Q: The target is an OsmC family protein from Flavobacteriales, with this sequence: MKVELTRTDHLFQFDVTSENHSVKVTANPAMSAPDAVGFRPMELLLSSLASCLSIDVLNILYKQRQKVESFAVKVEGTRSDQIPSVFTQIELQFELHGEIENAKIQRAIDLGLERYCSVYHSLSPSIRVECSYSLNA

The starting binder is a nanobody: QVQLVETGGGLVQAGGSLRLSCATSGFIGRHNVRGWYRQAPGKERELVASIGSSGWRSYADSVKGRFTISRDNAKNTISLEMNSLKPDDTAVYYCNIDDLEKDDGTNWGQGTQVTVSS

Co-folded model of the target and the binder:
């Protein structure tokens, strides 16, 4: 697995490219040009955790014959006031609609976190990860 | 053989707080996930909070923001701190230890009654 980062302005805007796709990355607004666009690095970390866990949850639900009609996750990270300003907590709230049993959703999240999510297991164990969900709200 | 003893239940007014404790003893093996469950009269037992071997936590929507699961590996205990209690939280609360892939948790304990009055 390889990525390449290329600076695209005279400050802190980048393209990060993998094989056949790319994403824009930028620094915080104080360090960036007024028109710079992209995810911040810590936002990419949140996004990688959310997407990895979501893939595991969806795959588990599909194997259990659950009908998932819509799926979204809201993710919020809390950062230390120290330097480096690491995440101390990451909270994920899953929002599902469909013909799905509540018990199977919670079990899929738990199984993803305990066994399958490689992004979660690559992160510092000091980060408290907490999950919850809503169904057909 | 694993033994589970739940304590800390009681009668409390709505908006109040309780802290449940679960003492575990015996060999646990590959059962790495701890859970708090509850069963209200006439309803099925439901999982309300889980804590994993690496410290991840998950919560049912009905208790998120109000309940906190924690664990003390040195004392072999898990705890459920329950805040902003509602009458709908009235149930017998149980702890258990599970292998999520096999659903082969240990024997259930007697549980601890939580009653929330309006």

Where does it sit?

A: Every structure and outcome here is a prediction, with no experimental measurement behind it. The binder covers a helical patch that includes target Arg107, Asp110, Glu114 and Tyr120. Its CDR2 loop also pairs with a strand at target Val129 and Cys131, while CDR3 lies near target Arg107. Numbering is sequential along each chain.

Q: The first trial changes binder tryptophan 56 to histidine, arginine 57 to aspartate and aspartate 99 to tryptophan. Is binding increased, decreased or unchanged?

A: Greatly decreased, in the prediction. Originally, Trp56 rests against target Asp110, Leu113, Glu114 and Tyr120, Arg57 pairs with the target strand, and Asp99 forms a salt bridge with target Arg115. The variant cannot be placed reliably, and no single mutation can be blamed.

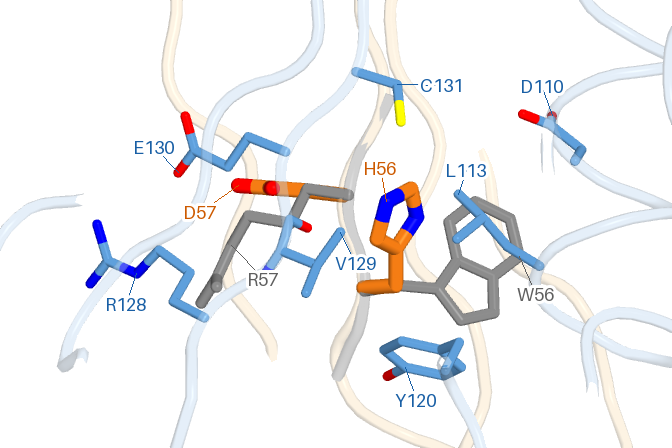
Tryptophan 56 to histidine and arginine 57 to aspartate, overlaid on the starting pose near target Asp110, Tyr120 and Glu130, with old side chains gray, new ones orange and target residues blue. The close-ups each come from a single predicted structure, whose polar contacts are dashed; the description keeps to bonds found in a majority of the models.

Q: Back on the starting sequence, is binding better after isoleucine 28 to threonine, tryptophan 56 to tyrosine and aspartate 103 to glutamate?

A: Better, yes, as modelled. This becomes the parent sequence, which stays until a variant beats it. Tyr56 keeps the old ring's packing partners, adds target Val129, and hydrogen-bonds to target Asp110 and Tyr120 instead of Glu114. Position 28 has no lasting contact either way, Glu103 loses the aspartate's salt bridge to target Arg107, and binder Ser50 and Ser58 lose hydrogen bonds to target Asp110. The tyrosine's fit plausibly explains the gain, but the trial does not isolate it.

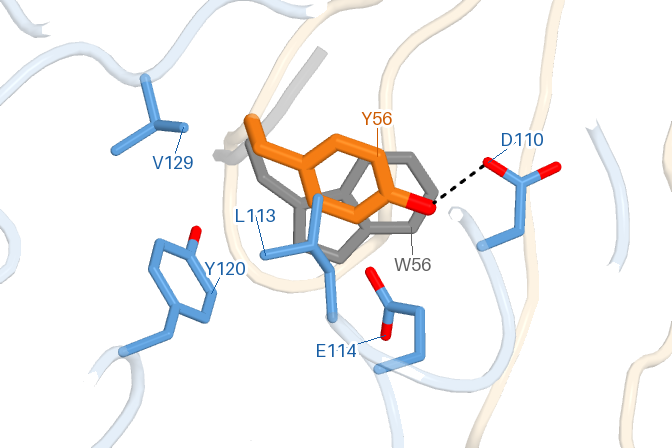
Tryptophan 56 to tyrosine, among target Asp110, Leu113, Glu114, Tyr120 and Val129.

Q: What does serine 58 to threonine mean for target engagement?

A: Weaker engagement is predicted. Both residues hydrogen-bond to target Gln106, but threonine also leans against it and gives up serine's contact with target Cys131. The added methyl group may fit poorly between helix and strand.

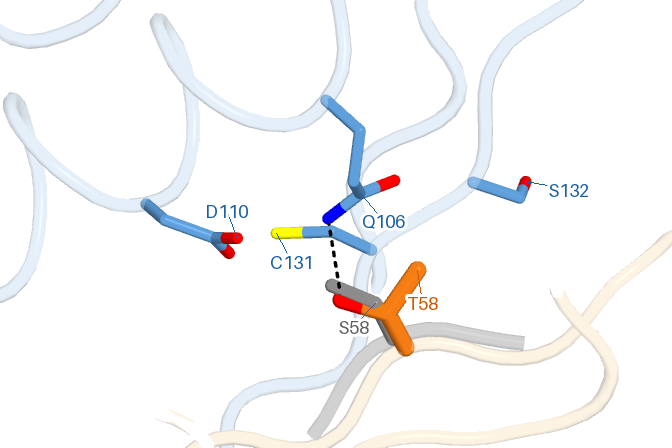
Serine 58 to threonine, near target Gln106 and Cys131.

Q: In which direction does binding move with serine 54 to arginine, tyrosine 56 to glutamate and leucine 100 to serine?

A: Sharply downward, by prediction. In the parent sequence, Ser54 hydrogen-bonds to target Glu114 and Tyr120, while Tyr56 and Leu100 cover the helix. The variant has no dependable pose. Losing nonpolar surface and bringing glutamate toward an acidic patch could both contribute.

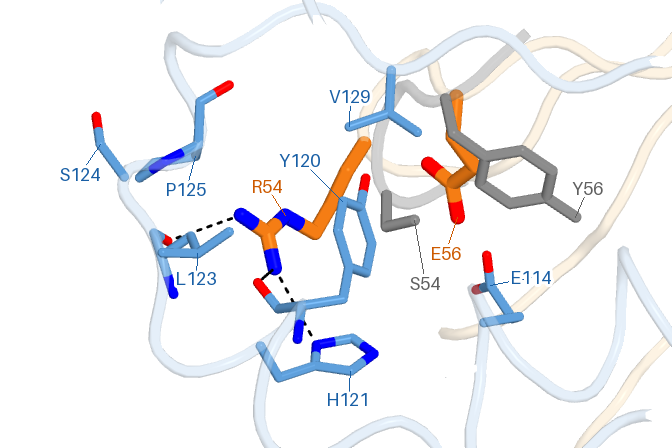
Tyrosine 56 to glutamate and serine 54 to arginine, with target Glu114, Tyr120 and Val129.

Q: Is glycine 55 to alanine a favourable change?

A: No, it is predicted to be strongly unfavourable. Gly55 only grazes target Tyr120, whereas Ala55 makes backbone hydrogen bonds with target Tyr120 and Val129. Those gains do not explain the result. The turn may need a backbone shape that glycine adopts more easily.

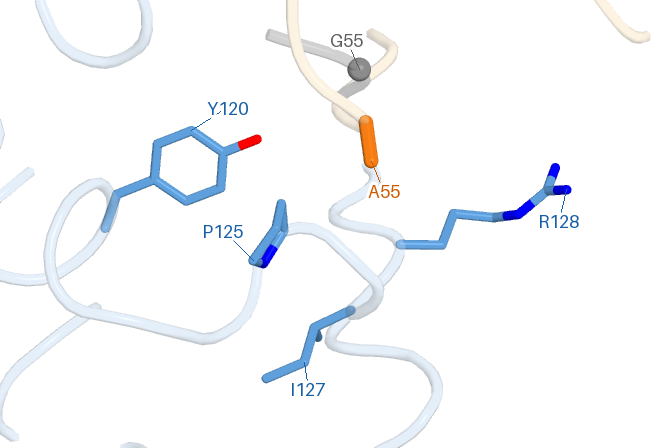
Glycine 55 to alanine, near target Tyr120, Pro125 and Ile127.

Q: Does glycine 52 to serine weaken or strengthen the binder's grip?

A: It weakens the modelled grip greatly. Serine hydrogen-bonds to target Glu114, which glycine hardly reaches. However, binder Ser53 loses its backbone bond to that glutamate, binder Tyr56 stops packing against it, and binder Ser58 leaves target Cys131. A side chain here seems to unsettle the surrounding loop.

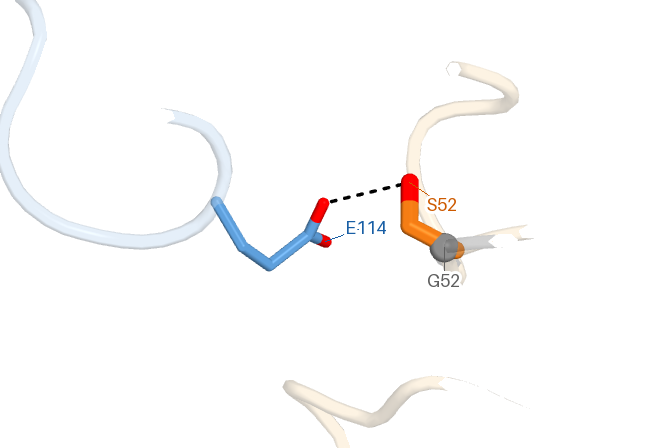
Glycine 52 to serine, beside target Glu114.

Q: How would you classify the effect of tyrosine 59 to phenylalanine on binding?

A: Predicted binding is increased, and Phe59 joins the parent sequence. Either residue lies against target Glu130 and pairs its backbone with target Cys131. The hydroxyl appears dispensable, though these unchanged contacts do not show why removing it helps.

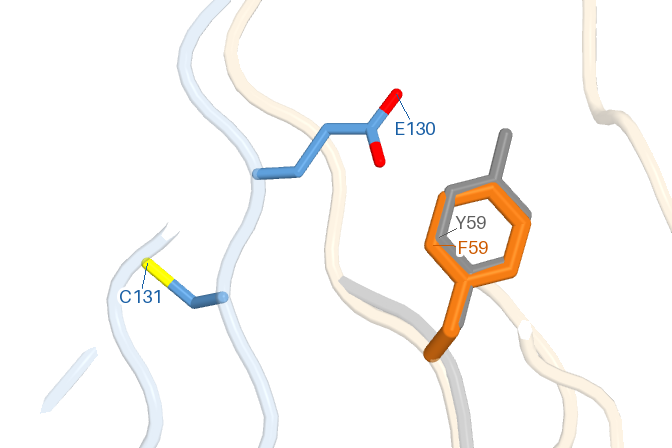
Tyrosine 59 to phenylalanine, beside target Glu130 and Cys131.

Q: Is binding better after leucine 100 to isoleucine, or not?

A: No, it is predicted to be worse. Both isomers touch target Arg107, Asp110, Leu111 and Glu114, and isoleucine adds a backbone hydrogen bond to that arginine. Elsewhere, binder His31 and Tyr56 gain hydrogen bonds to target Glu114, while binder Ser54 loses its bonds there and its backbone bond to target Tyr120. Branching nearer the backbone may shift how the whole binder sits.

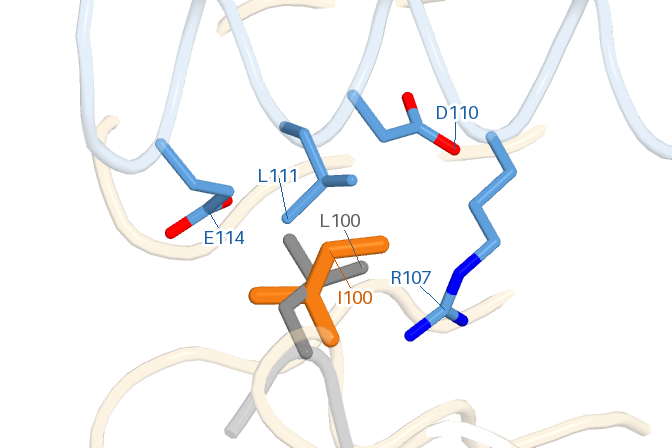
Leucine 100 to isoleucine, among target Arg107, Asp110, Leu111 and Glu114.

Q: What consequence do you predict for glycine 52 to glutamate?

A: Much weaker engagement is expected. Gly52 just brushes target Glu114, and the variant finds no convincing placement. Repulsion between the glutamates is possible, but uncharged serine also fares badly here, which suggests a lack of room or a need for glycine's flexibility.

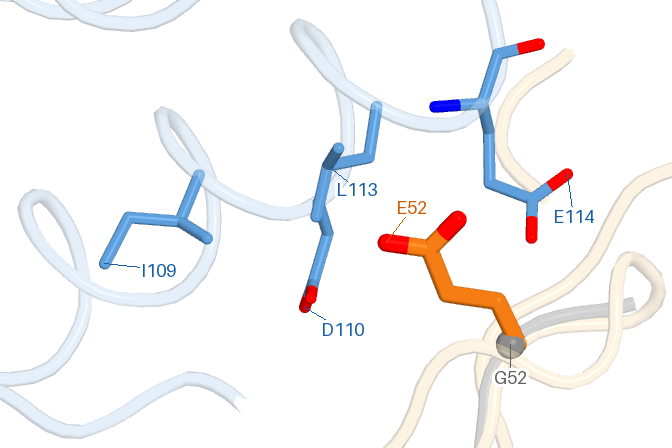
Glycine 52 to glutamate, overlaid on the parent pose near target Asp110, Leu113 and Glu114.

Q: Which way does binding go with glutamate 103 to tyrosine?

A: There is no clear change in computed binding, so Glu103 stays. Both residues make a backbone hydrogen bond to target Arg107, which may be why such different side chains fare alike.

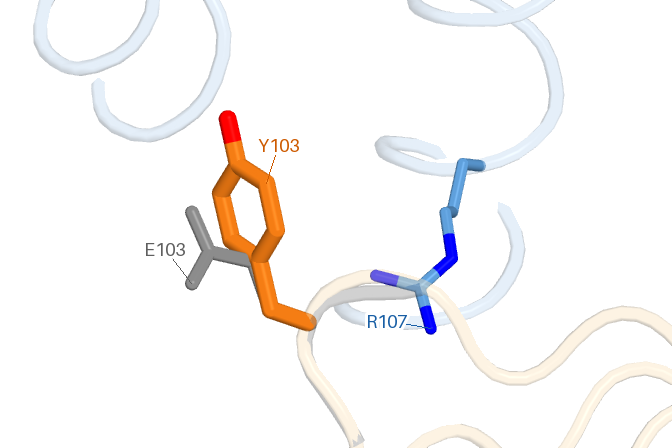
Glutamate 103 to tyrosine, near target Arg107.

Q: Is it favourable to change serine 58 to arginine, aspartate 99 to proline and glutamate 103 to asparagine?

A: No, highly unfavourable in the prediction. In the parent sequence, Ser58 sits between target Gln106 and Cys131, and binder Asp99 and Glu103 make backbone bonds to target Arg107. The variant's placement is uncertain. Arginine might crowd the serine's niche, or proline might distort CDR3, but the effects cannot be separated.

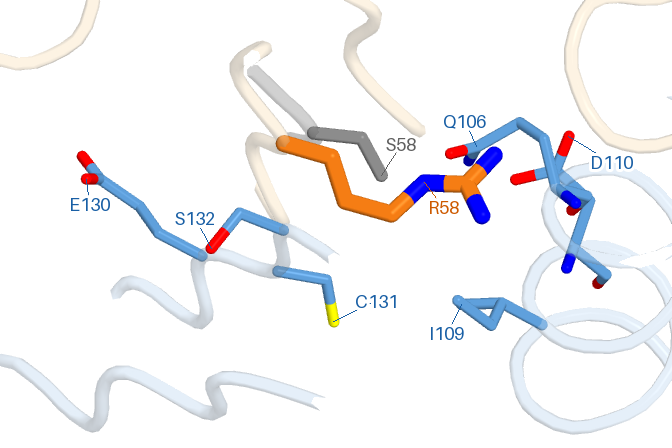
Serine 58 to arginine, overlaid on the parent pose near target Gln106, Asp110 and Cys131.

Q: Does aspartate 98 to tryptophan strengthen or weaken the grip?

A: It weakens the predicted grip. Asp98 forms a salt bridge with target Arg107, and tryptophan trades that for packing against target Arg107, Asp110 and Leu111. Binder Asp99 also loses its backbone bond to the arginine, and binder Leu100 its packing there. Charge pairing seems more useful here than bulk.

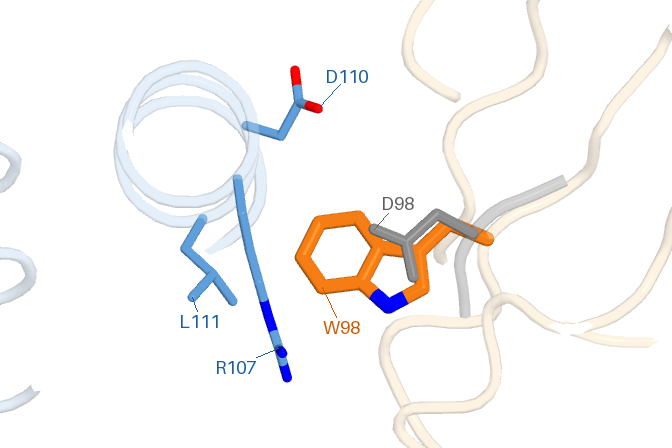
Aspartate 98 to tryptophan, beside target Arg107, Asp110 and Leu111.

Q: With glycine 55 to tyrosine, tyrosine 56 to arginine and aspartate 98 to proline, is binding increased, decreased or unchanged?

A: Modelled binding is greatly decreased. The mutations remove the glycine beside target Tyr120, the ring covering the helical patch and the acid paired with target Arg107. No trustworthy pose emerges, and any of these losses could contribute.

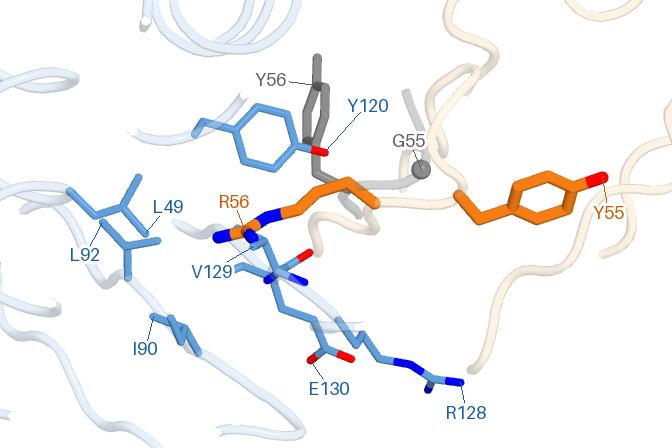
Tyrosine 56 to arginine and glycine 55 to tyrosine, overlaid on the parent pose near target Tyr120, Arg128 and Val129.

Q: Is binding better after serine 53 to glycine?

A: No, it is computed to be worse. The backbone hydrogen bond to target Glu114 survives, but the one from serine's hydroxyl is gone. Binder Glu103 also loses its backbone bond to target Arg107. The hydroxyl probably helps hold CDR2 against the helix.

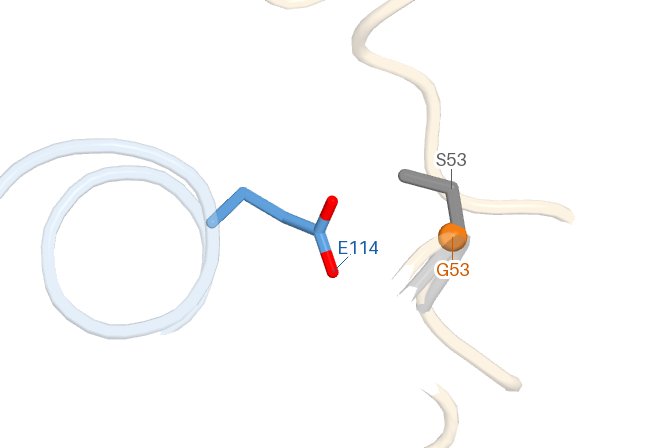
Serine 53 to glycine, beside target Glu114.

Q: What happens to engagement with serine 54 to leucine?

A: It is predicted to weaken. Leucine lies against target Tyr120 and His121, but gives up serine's side-chain and backbone hydrogen bonds to target Glu114 and Tyr120. Binder Glu103 again loses its bond to target Arg107. Nonpolar contact apparently cannot replace that polar network.

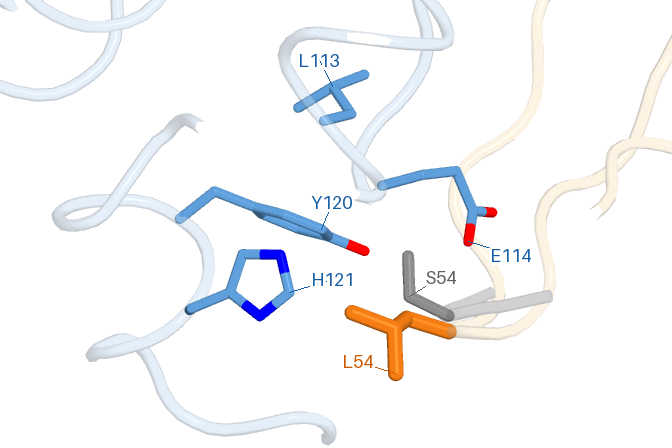
Serine 54 to leucine, near target Glu114, Tyr120 and His121.

Q: In which direction does binding move with serine 50 to threonine, aspartate 98 to isoleucine and aspartate 99 to asparagine?

A: Steeply downward, as modelled. Position 50 only skims the target with either residue. Ile98 and Asn99 make no lasting contact, so the salt bridge and backbone bond from these positions to target Arg107 disappear. Binder Ser54 also loses its bonds to target Glu114. Releasing the arginine is a likely cause, though no mutation is isolated.

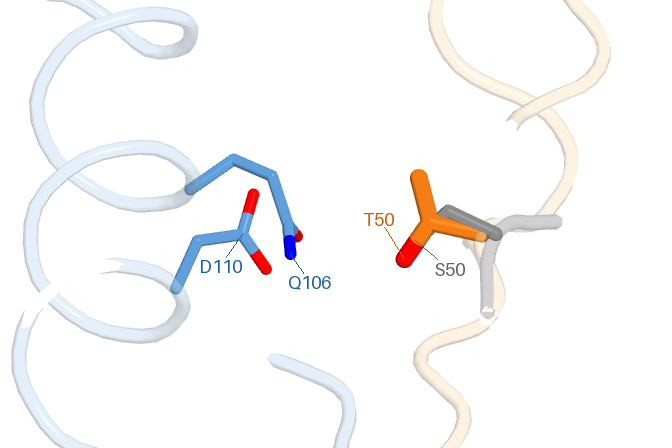
Serine 50 to threonine, near target Gln106 and Asp110.

Q: Is arginine 57 to isoleucine a favourable change?

A: It is roughly neutral in the prediction, so Arg57 stays. Both residues pair backbone to backbone with target Val129 and Cys131, which suggests that the main chain does the work here.

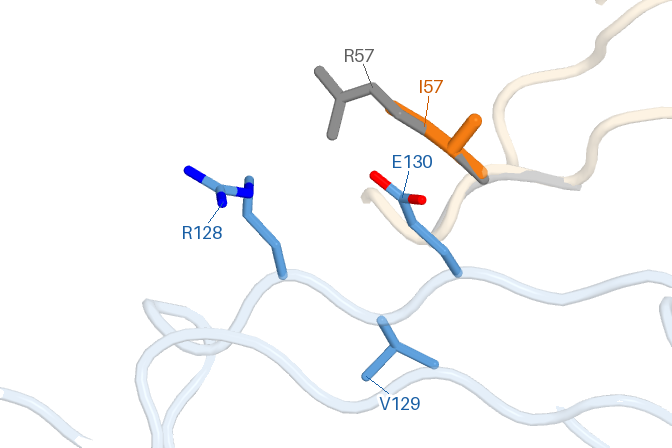
Arginine 57 to isoleucine, alongside target Arg128, Val129 and Glu130.

Q: Which design comes out best overall?

A: The one carrying isoleucine 28 to threonine, tryptophan 56 to tyrosine, tyrosine 59 to phenylalanine and aspartate 103 to glutamate. It is predicted to bind far better than the start, with a confidently modelled interface. Its sequence is: QVQLVETGGGLVQAGGSLRLSCATSGFTGRHNVRGWYRQAPGKERELVASIGSSGYRSFADSVKGRFTISRDNAKNTISLEMNSLKPDDTAVYYCNIDDLEKEDGTNWGQGTQVTVSS

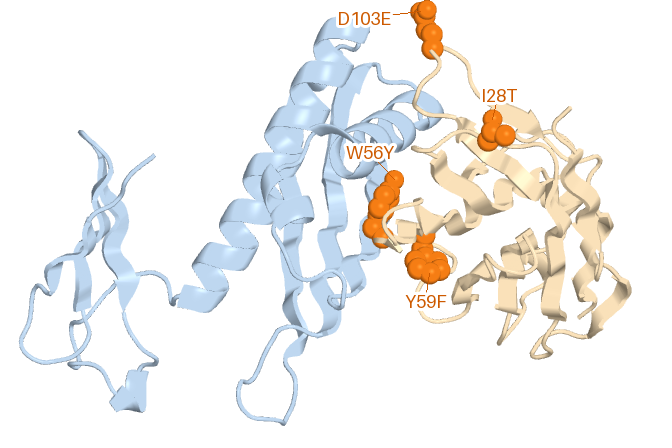
The whole final complex, with the target pale blue, the binder pale orange and side chains that differ from the start as orange spheres.

Q: So what does this target want from a binder?

A: The predictions favour a compact CDR2 that spans helix and strand. That means glycines at binder positions 52 and 55, small hydrogen-bonding serines at 53 and 54 facing target Glu114, and an aromatic ring at 56, tyrosine in the best design, over target Asp110, Leu113 and Tyr120. Along the strand, binder positions 57 and 59 supply backbone pairing, with phenylalanine preferred to tyrosine at 59 and a small serine between them. In CDR3, the predictions favour aspartate at 98 to pair with target Arg107 and leucine at 100 against the helix. Binder positions 57 and 103 each tolerate a very different side chain.

They argue against adding side chains at those glycines, introducing branching near the backbone at 58 or 100, and trading the serines' hydrogen bonds or the Asp98 salt bridge for nonpolar bulk.